Tuning a nanobody against prophage P1 protein 11

The starting design is a nanobody (VHH) modelled against a mostly helical face of prophage P1 protein 11, a phage transcription regulator from Bacilli. All structures and binding effects described here are computed, and none has been measured.

Target: MNHSELIVNRMYEYMREQNITLNRLADLSGITASTLSNIVNRNSVPKADTLYKICIGLNISLTEFFNFPPYNEVKKD

Starting design: EVQLVESGGGVVQPGGSLRLSCVASRIDFEIYFMAWYRQTPGNQRDWLATILSNSNRFYADSVKGRFTVSRDNAKNTVYLQMNSLRPEDTALYYCRDEMYDYWGQGTLVTVSS

Structure prediction before any mutation:
């Protein structure tokens, strides 16, 4: 699973928990619905400043958002 | 304005299969997440499955391995393939648009001998 998919899946997990739509998340994040829809449709990783805004919309920290493998560990192989 | 129409419900014996469809007019499937829910009388709607715009799929534990969600973007349609049906799967099944929170009217599935 590539990094874009990992991020989109994690974002959806929080949306699921909060029962919010993409349009509502965009509004809470202070980004356009088009910006958010491009993130979920493109195979590209959003910039850190965009991720920070999404996390504000989800009411979590960047640290909490990335607290899952591989982002919460350092693999040594 | 978005209209979601579910179809494919009916009566089936335990162990049987059904395929539900949800047709979405005016929704751009290339952008949107779509979900399936079900509801029994006197209870809240239960989430079953979601398919993301990138075709990633999420399932509730109660249906994982038995139900499969899929999409056909050319037809603006999402499907729920239900296999190994049990009497407890009897419910009114809804699709939901998770971009703008639109719901269909539901299609009834009855599993009984």
């Amino acid at each position: 699973m590539n990094h874009s998919e990992l991020i989109v899946n994690r974002m959806y997990e929080y949306m699921r928990e909060q029962n919010i739509t993409l349009n509502r998340l965009a509004d809470l994040s202070g980004i356009t619905a088009s910006t958010l829809s491009n993130i979920v449709n493109r195979n590209s990783v959003p910039k850190a400043d965009t991720l920070y805004k999404i996390c504000i919309g989800l009411n979590i920290s960047l640290t909490e958002f990335f607290n899952f493998p591989p982002y919460n560990e350092v693999k040594k192989d | 304005e978005v209209q979601l129409v579910e179809s494919g419900g009916g009566v089936v014996q335990p162990g049987g299969s059904l395929r539900l469809s949800c047709v979405a007019s005016r929704i751009d499937f290339e952008i949107y997440f779509m979900a399936w829910y079900r509801q029994t009388p006197g209870n809240q709607r239960d989430w079953l499955a979601t398919i993301l715009s990138n075709s990633n799929r999420f399932y509730a534990d109660s249906v994982k391995g038995r139900f499969t969600v899929s999409r056909d973007n050319a037809k603006n349609t999402v499907y729920l393939q239900m296999n190994s049906l049990r009497p407890e799967d009897t419910a009114l099944y809804y699709c939901r648009d998770e971009m703008y929170d639109y719901w269909g009217q539901g299609t009834l599935v009855t599993v009984s001998s």

Residues are numbered sequentially along each chain, without an antibody numbering scheme. The binder's Phe33, Thr50, Leu52, Phe58 and Glu98 gather around target Tyr12. Its framework meets target Arg16, while its CDR3 loop runs along target Thr21, Leu22 and Asn23. Each design is made from the current lead, the best design so far, and compared with it.

What happens with p.Tyr32Ile in CDR1 and p.Met99Val in CDR3? Tyr32 has no steady target contact, while Met99 rests on target Leu22 and hydrogen-bonds through its backbone to Thr21 and Asn23. The pair is predicted to improve binding, and both mutations enter the current lead. Ile32 also lacks steady contact. Val99 keeps the Leu22 and Asn23 contacts but drops the Thr21 bond, and binder Ser53 loses its bond to target Val40. Valine may suit the extended backbone here, though neither mutation can be credited alone.

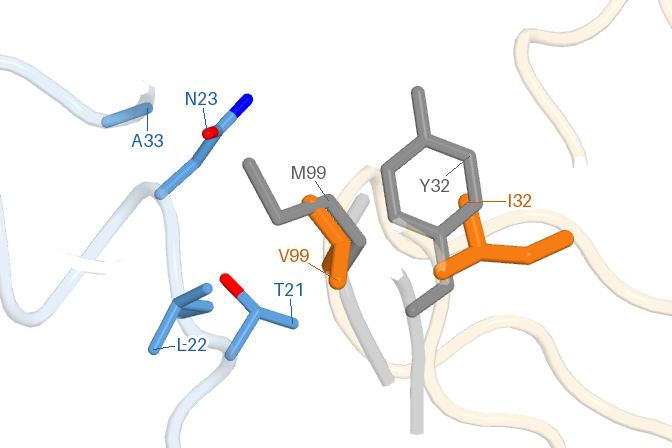
Binder p.Met99Val and p.Tyr32Ile with target Thr21, Leu22 and Asn23, showing old side chains in gray, new ones in orange and target residues in blue. Here and below, any dashes link polar atoms that lie close in one sampled model; the description keeps to bonds found in a majority of the models.

How does the binder respond to p.Phe33Leu with p.Asn54Tyr? Phe33 in CDR1 lies against a hydrophobic patch of target Tyr12, Met15, Leu22 and Val40, and Asn54 in CDR2 only grazes the target. Predicted binding is essentially unchanged, so the lead stays. Leu33 reaches only Tyr12, Tyr54 remains peripheral, and binder Glu98 loses its salt bridge to target Arg16. Binder Leu52 now touches Val40, which may compensate.

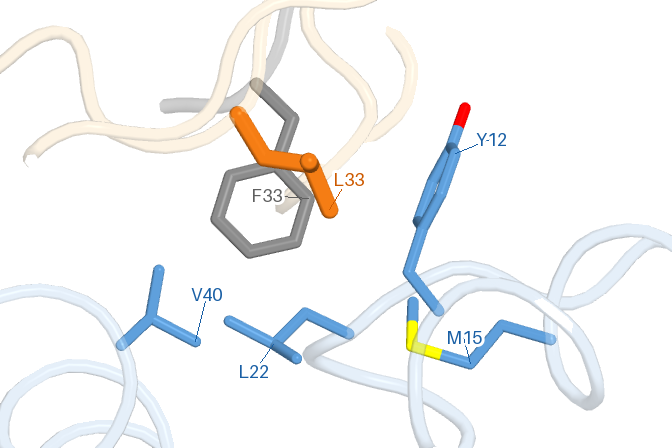
Binder p.Phe33Leu with target Tyr12, Met15, Leu22 and Val40.

What about p.Leu52Phe, which enlarges a CDR2 residue resting on target Tyr12? It is strongly disfavored by the calculation. Phe52 touches target Val8 and Val40 as well as Tyr12, and the backbone of binder Ile31 gains hydrogen bonds, but binder Tyr37 and Glu98 both let go of target Arg16. The ring probably shifts the binder's seating, so added contacts need not mean a better fit.

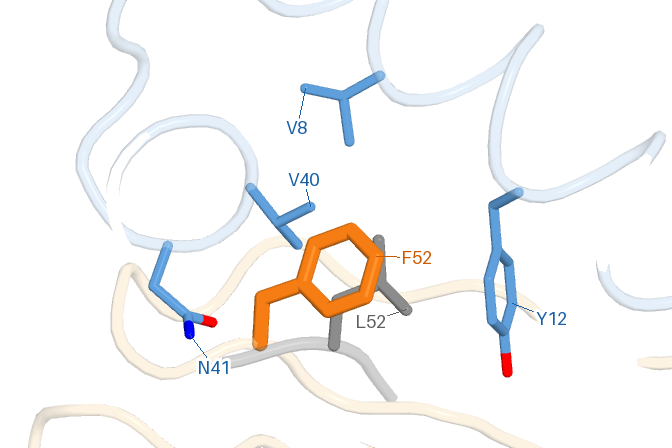
Binder p.Leu52Phe with target Val8, Tyr12, Val40 and Asn41.

Where do p.Thr50Glu and p.Ser53Asn take CDR2? Thr50 both touches and hydrogen-bonds to target Tyr12, while Ser53 brushes target Val40 and Asn41. Together they are predicted to impair binding severely, and the binder can no longer be placed reliably. A long, charged side chain may fit poorly against Tyr12, although Asn53 could contribute.

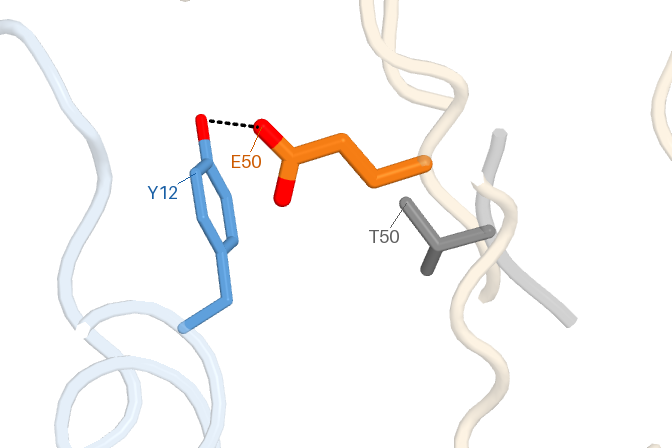
Binder p.Thr50Glu with target Tyr12.

Suppose p.Phe33Leu is paired with p.Phe58Val: what follows? Phe33 covers the hydrophobic patch, and Phe58 in CDR2 leans on target Asn9 and Tyr12. The calculation heavily disfavors this design and finds no dependable arrangement for the complex. Since Leu33 is tolerated in its earlier pairing, suspicion falls on valine, which may be too short to reach the target helix.

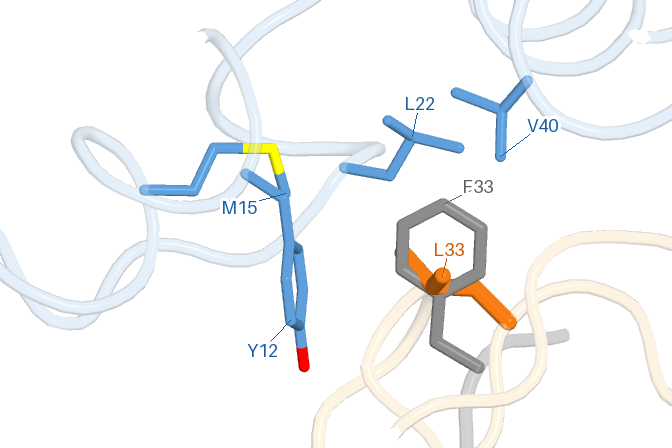
Binder p.Phe33Leu with target Tyr12, Met15, Leu22 and Val40.

What does p.Arg96Gly do? Arg96 in CDR3 hydrogen-bonds to target Asn19 but also sits near the like charge of target Arg16. Removing its side chain is predicted to diminish binding greatly, leaving the binding mode uncertain. Any relief from repulsion seems outweighed, perhaps because arginine helps hold CDR3 in shape.

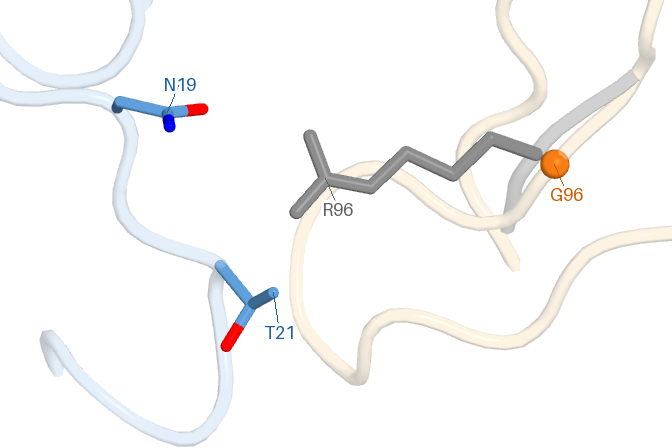
Binder p.Arg96Gly, overlaid on the earlier design's pose, with target Asn19 and Thr21.

How do p.Asn54Ser and p.Glu98Ser fare? Asn54 sits at the rim, whereas Glu98 in CDR3 hydrogen-bonds to target Tyr12, forms a salt bridge with Arg16 and pairs its backbone with that of Leu22. The two are predicted to impair binding sharply. Ser54 stays marginal, Ser98 retains only the backbone bond, and binder Tyr37 loses its bond to Arg16. The missing carboxylate is the likelier cause, as serine has neither its reach nor its charge.

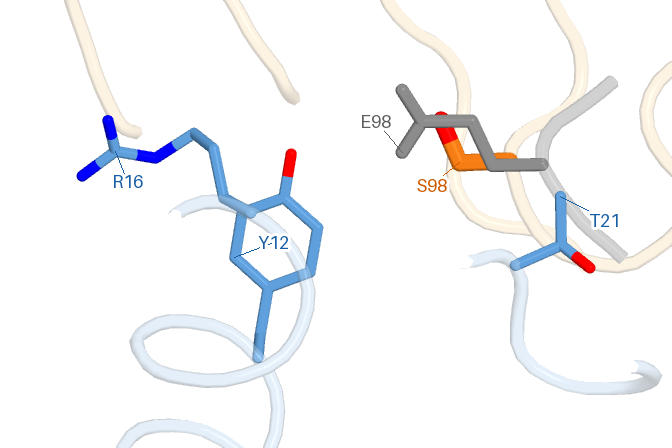
Binder p.Glu98Ser with target Tyr12, Arg16 and Thr21.

What comes of p.Phe33Tyr, which adds a hydroxyl to the ring facing target Tyr12, Met15, Leu22 and Val40? Predicted binding falls steeply, and no trustworthy pose emerges. The patch probably offers little room for the hydroxyl and no good partner to replace the water it sheds.

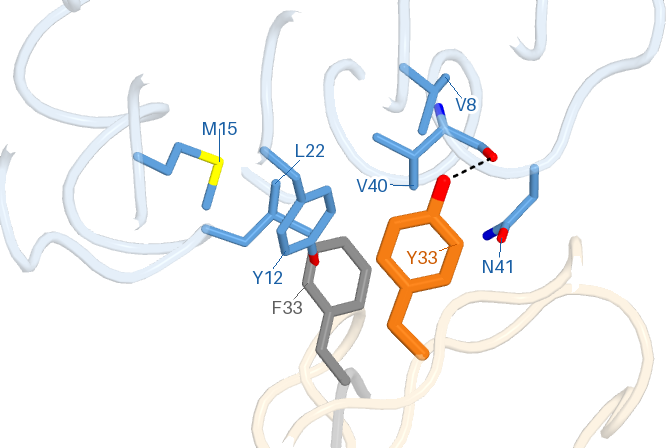
Binder p.Phe33Tyr with target Val8, Tyr12, Met15, Leu22, Val40 and Asn41.

What is the effect of p.Glu30Tyr and p.Asn56Phe? Glu30 in CDR1 skims target Asn41, and Asn56 in CDR2 hydrogen-bonds to target Asn9. The calculation is about indifferent, and neither mutation is kept. Tyr30 remains at the fringe, while Phe56 lies against target Met1 and Asn9, perhaps trading a hydrogen bond for packing of similar worth.

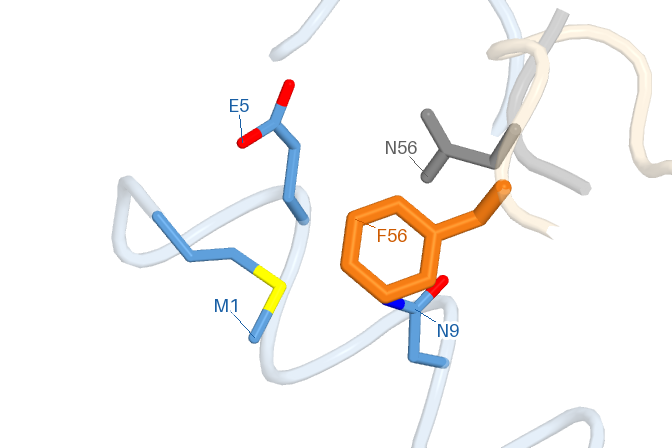
Binder p.Asn56Phe with target Met1, Glu5 and Asn9.

How about p.Phe58His with p.Val99Glu? Phe58 contacts target Asn9 and Tyr12, and Val99 sits on target Leu22 with its backbone bonded to Asn23. This pair is strongly disfavored by the calculation, with no reliable placement. Both mutations put polar groups where hydrophobic ones met the target, and either could be responsible.

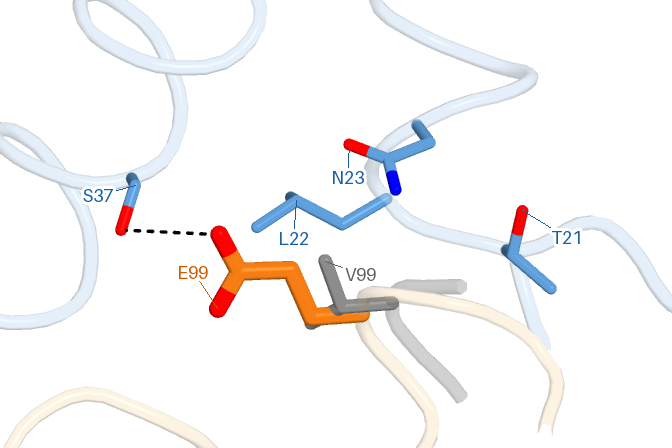
Binder p.Val99Glu with target Thr21, Leu22, Asn23 and Ser37.

What results from p.Ser53Asp and p.Asp101Glu? Ser53 lightly touches target Val40 and Asn41, and Asp101 in CDR3 rests against target Thr21. A large loss of binding is predicted, and the pose becomes too uncertain to interpret. A new charge near Val40 may be costly, but this design cannot separate the two effects.

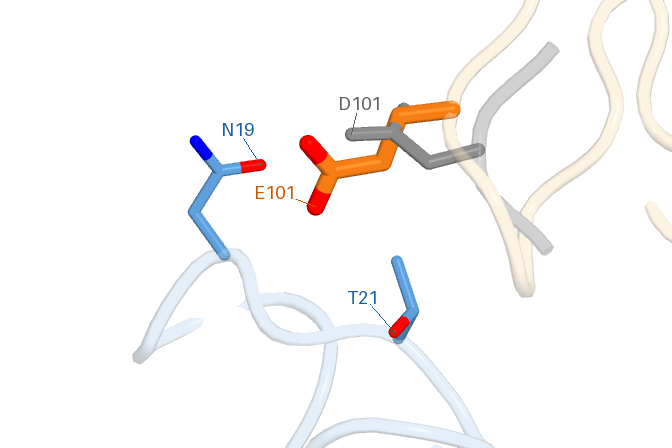
Binder p.Asp101Glu with target Asn19 and Thr21.

And p.Asp101Glu alone, lengthening the acid beside target Thr21? It is predicted to diminish binding, though less than the pair. Glu101 gains a hydrogen bond to Thr21, yet binder Glu98 loses its bond to target Tyr12 and binder Tyr100 leaves target Asn23. The longer side chain seems to displace CDR3, and the milder outcome suggests that Asp53 adds harm of its own.

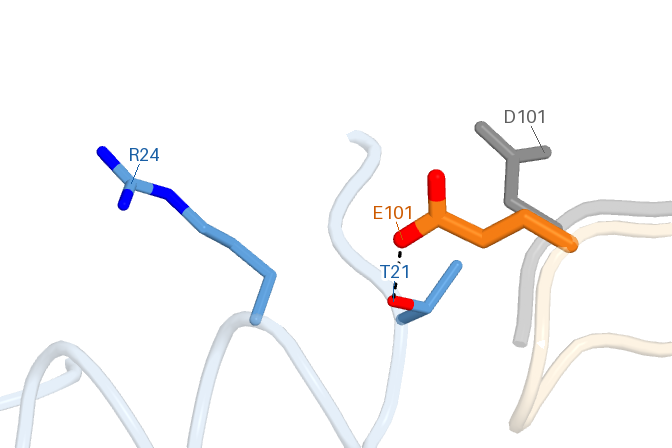
Binder p.Asp101Glu with target Thr21 and Arg24.

What does p.Phe33Met make of the patch of target Tyr12, Met15, Leu22 and Val40 that the ring covers? It is predicted to boost binding and joins the current lead. Met33 keeps the first three contacts, while binder Ile32 takes over at Val40. A flexible, nonpolar chain may follow this surface better than a rigid ring and let its neighbor approach.

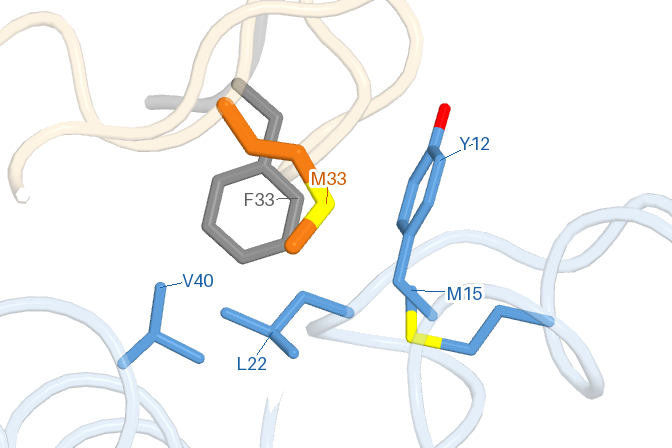
Binder p.Phe33Met with target Tyr12, Met15, Leu22 and Val40.

How do p.Thr50Asn and p.Phe58Leu play out? Both old residues touch target Tyr12, with Thr50 also hydrogen-bonding to it and Phe58 reaching target Asn9. The calculation disfavors them by a wide margin and cannot settle on a pose. Asparagine lacks threonine's methyl and places its polar atoms differently, which may spoil the fit, but Leu58 cannot be cleared on this evidence.

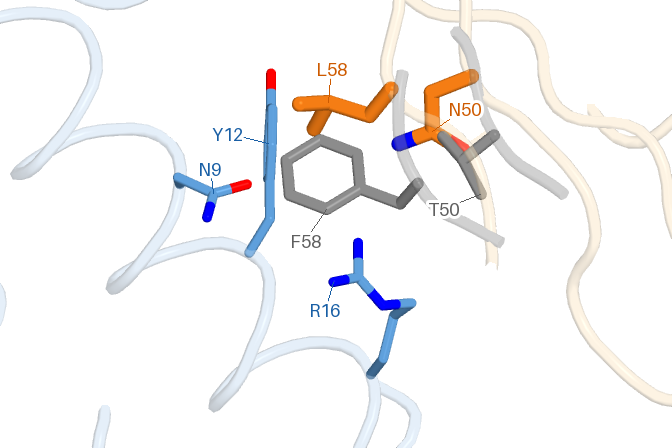
Binder p.Phe58Leu and p.Thr50Asn with target Asn9, Tyr12 and Arg16.

What if CDR3 takes p.Arg96Tyr and p.Val99Ile? In the current lead Arg96 only grazes target Asn19 and Thr21, while Val99 contacts target Leu22 and Asn23. The combination is predicted to impair binding badly and yields no credible pose. Both methionine and valine fit at position 99, so losing arginine is the stronger suspect, as the glycine result also suggests.

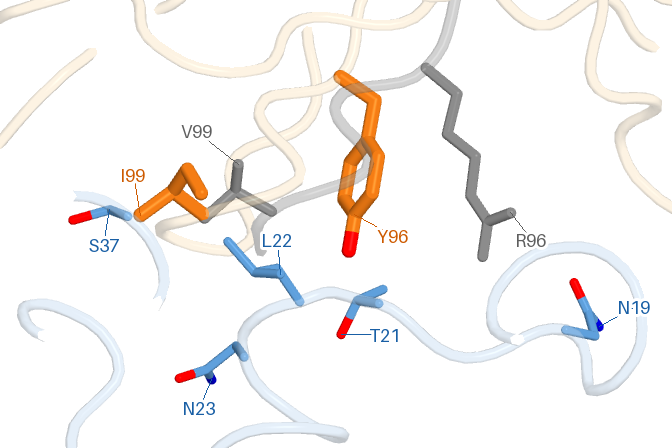
Binder p.Val99Ile and p.Arg96Tyr with target Asn19, Thr21, Leu22, Asn23 and Ser37.

What becomes of a design with p.Phe58Val and p.Tyr100Pro? Phe58 lies on target Asn9 and Tyr12, and Tyr100 in CDR3 lies on target Asn23. Predicted binding drops sharply, with the binder's position unresolved. Valine may again fall short, and proline could distort the backbone next to the bonds that hold CDR3 to the target.

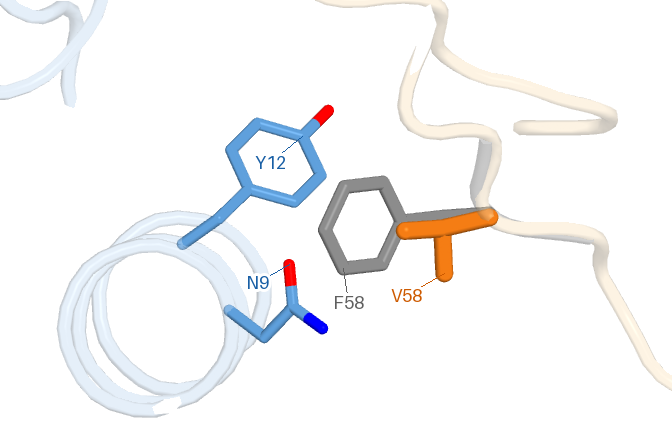
Binder p.Phe58Val, overlaid on the earlier design's pose, with target Asn9 and Tyr12.

How do the same positions, facing target Asn9, Tyr12 and Asn23, respond to p.Phe58Leu and p.Tyr100Asp? This design is favored by the calculation and becomes the current lead. Leu58 preserves the ring's contacts, and Asp100 hydrogen-bonds to Asn23. Binder Ser55 and Asn56 now engage target Glu5, although Met33 leaves target Leu22. Aspartate plausibly suits the Asn23 amide, and leucine may let CDR2 sit closer, but the credit cannot be divided. Leucine's fit here points to Asn50 as the trouble in its earlier pairing.

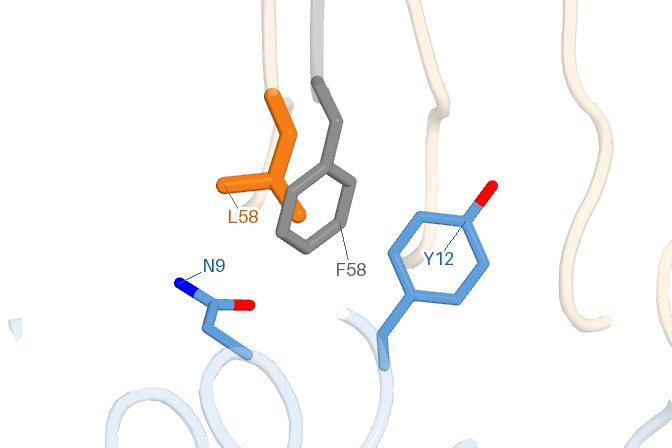
Binder p.Phe58Leu with target Asn9 and Tyr12.

What happens when p.Leu58Tyr replaces the leucine touching target Asn9 and Tyr12? It is predicted to diminish binding and is not kept. Tyr58 touches only Asn9. Binder Trp47 gains a bond to Tyr12, and Ser53 and Asn54 engage target Asn41, but Glu30, Ile32 and Ser55 lose their holds on target Asn41, Val40 and Glu5, respectively. The larger, more polar side chain appears to reseat the binder.

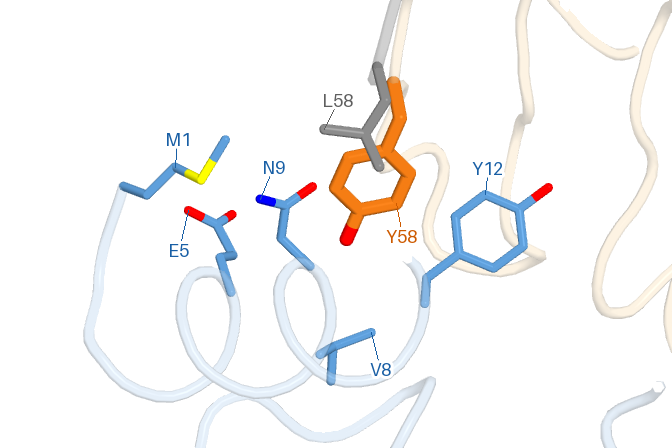
Binder p.Leu58Tyr with target Met1, Glu5, Val8, Asn9 and Tyr12.

The best design overall carries p.Tyr32Ile, p.Phe33Met, p.Phe58Leu, p.Met99Val and p.Tyr100Asp. The calculation favors it strongly over the start and models its interface with confidence.

Final design: EVQLVESGGGVVQPGGSLRLSCVASRIDFEIIMMAWYRQTPGNQRDWLATILSNSNRLYADSVKGRFTVSRDNAKNTVYLQMNSLRPEDTALYYCRDEVDDYWGQGTLVTVSS

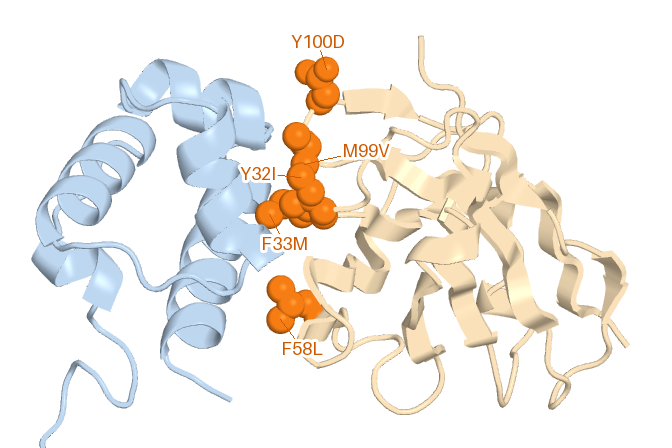
The whole final complex, with the target in pale blue, the binder in pale orange and side chains that differ from the start as orange spheres.

The predictions favor a binder built around target Tyr12, with hydrogen bonds from Thr50 and Glu98 and nonpolar cover from Met33 and Leu58. They also favor hydrophobic side chains against target Val40 and Leu22, supplied by binder Ile32, Met33 and Val99. Binder positions 98 and 99 pair their backbone with that of target Leu22 and Asn23, followed by short acids, Asp100 and Asp101, at target Asn23 and Thr21. At the rim, polar binder residues Glu30, Ser55 and Asn56 meet target Asn41, Glu5 and Asn9, though this region tolerates some change. Binder Trp47 rests against target Arg16, and the best design does without a salt bridge there.

The calculations argue for keeping binder Arg96 despite its slight contact, and against tyrosine at 33 or 58, phenylalanine at 52 and glutamate at 101. With less certainty, since these come only in pairs, they also disfavor replacing Thr50 or Glu98, valine or histidine at 58, a charge at 53 or 99, and proline at 100.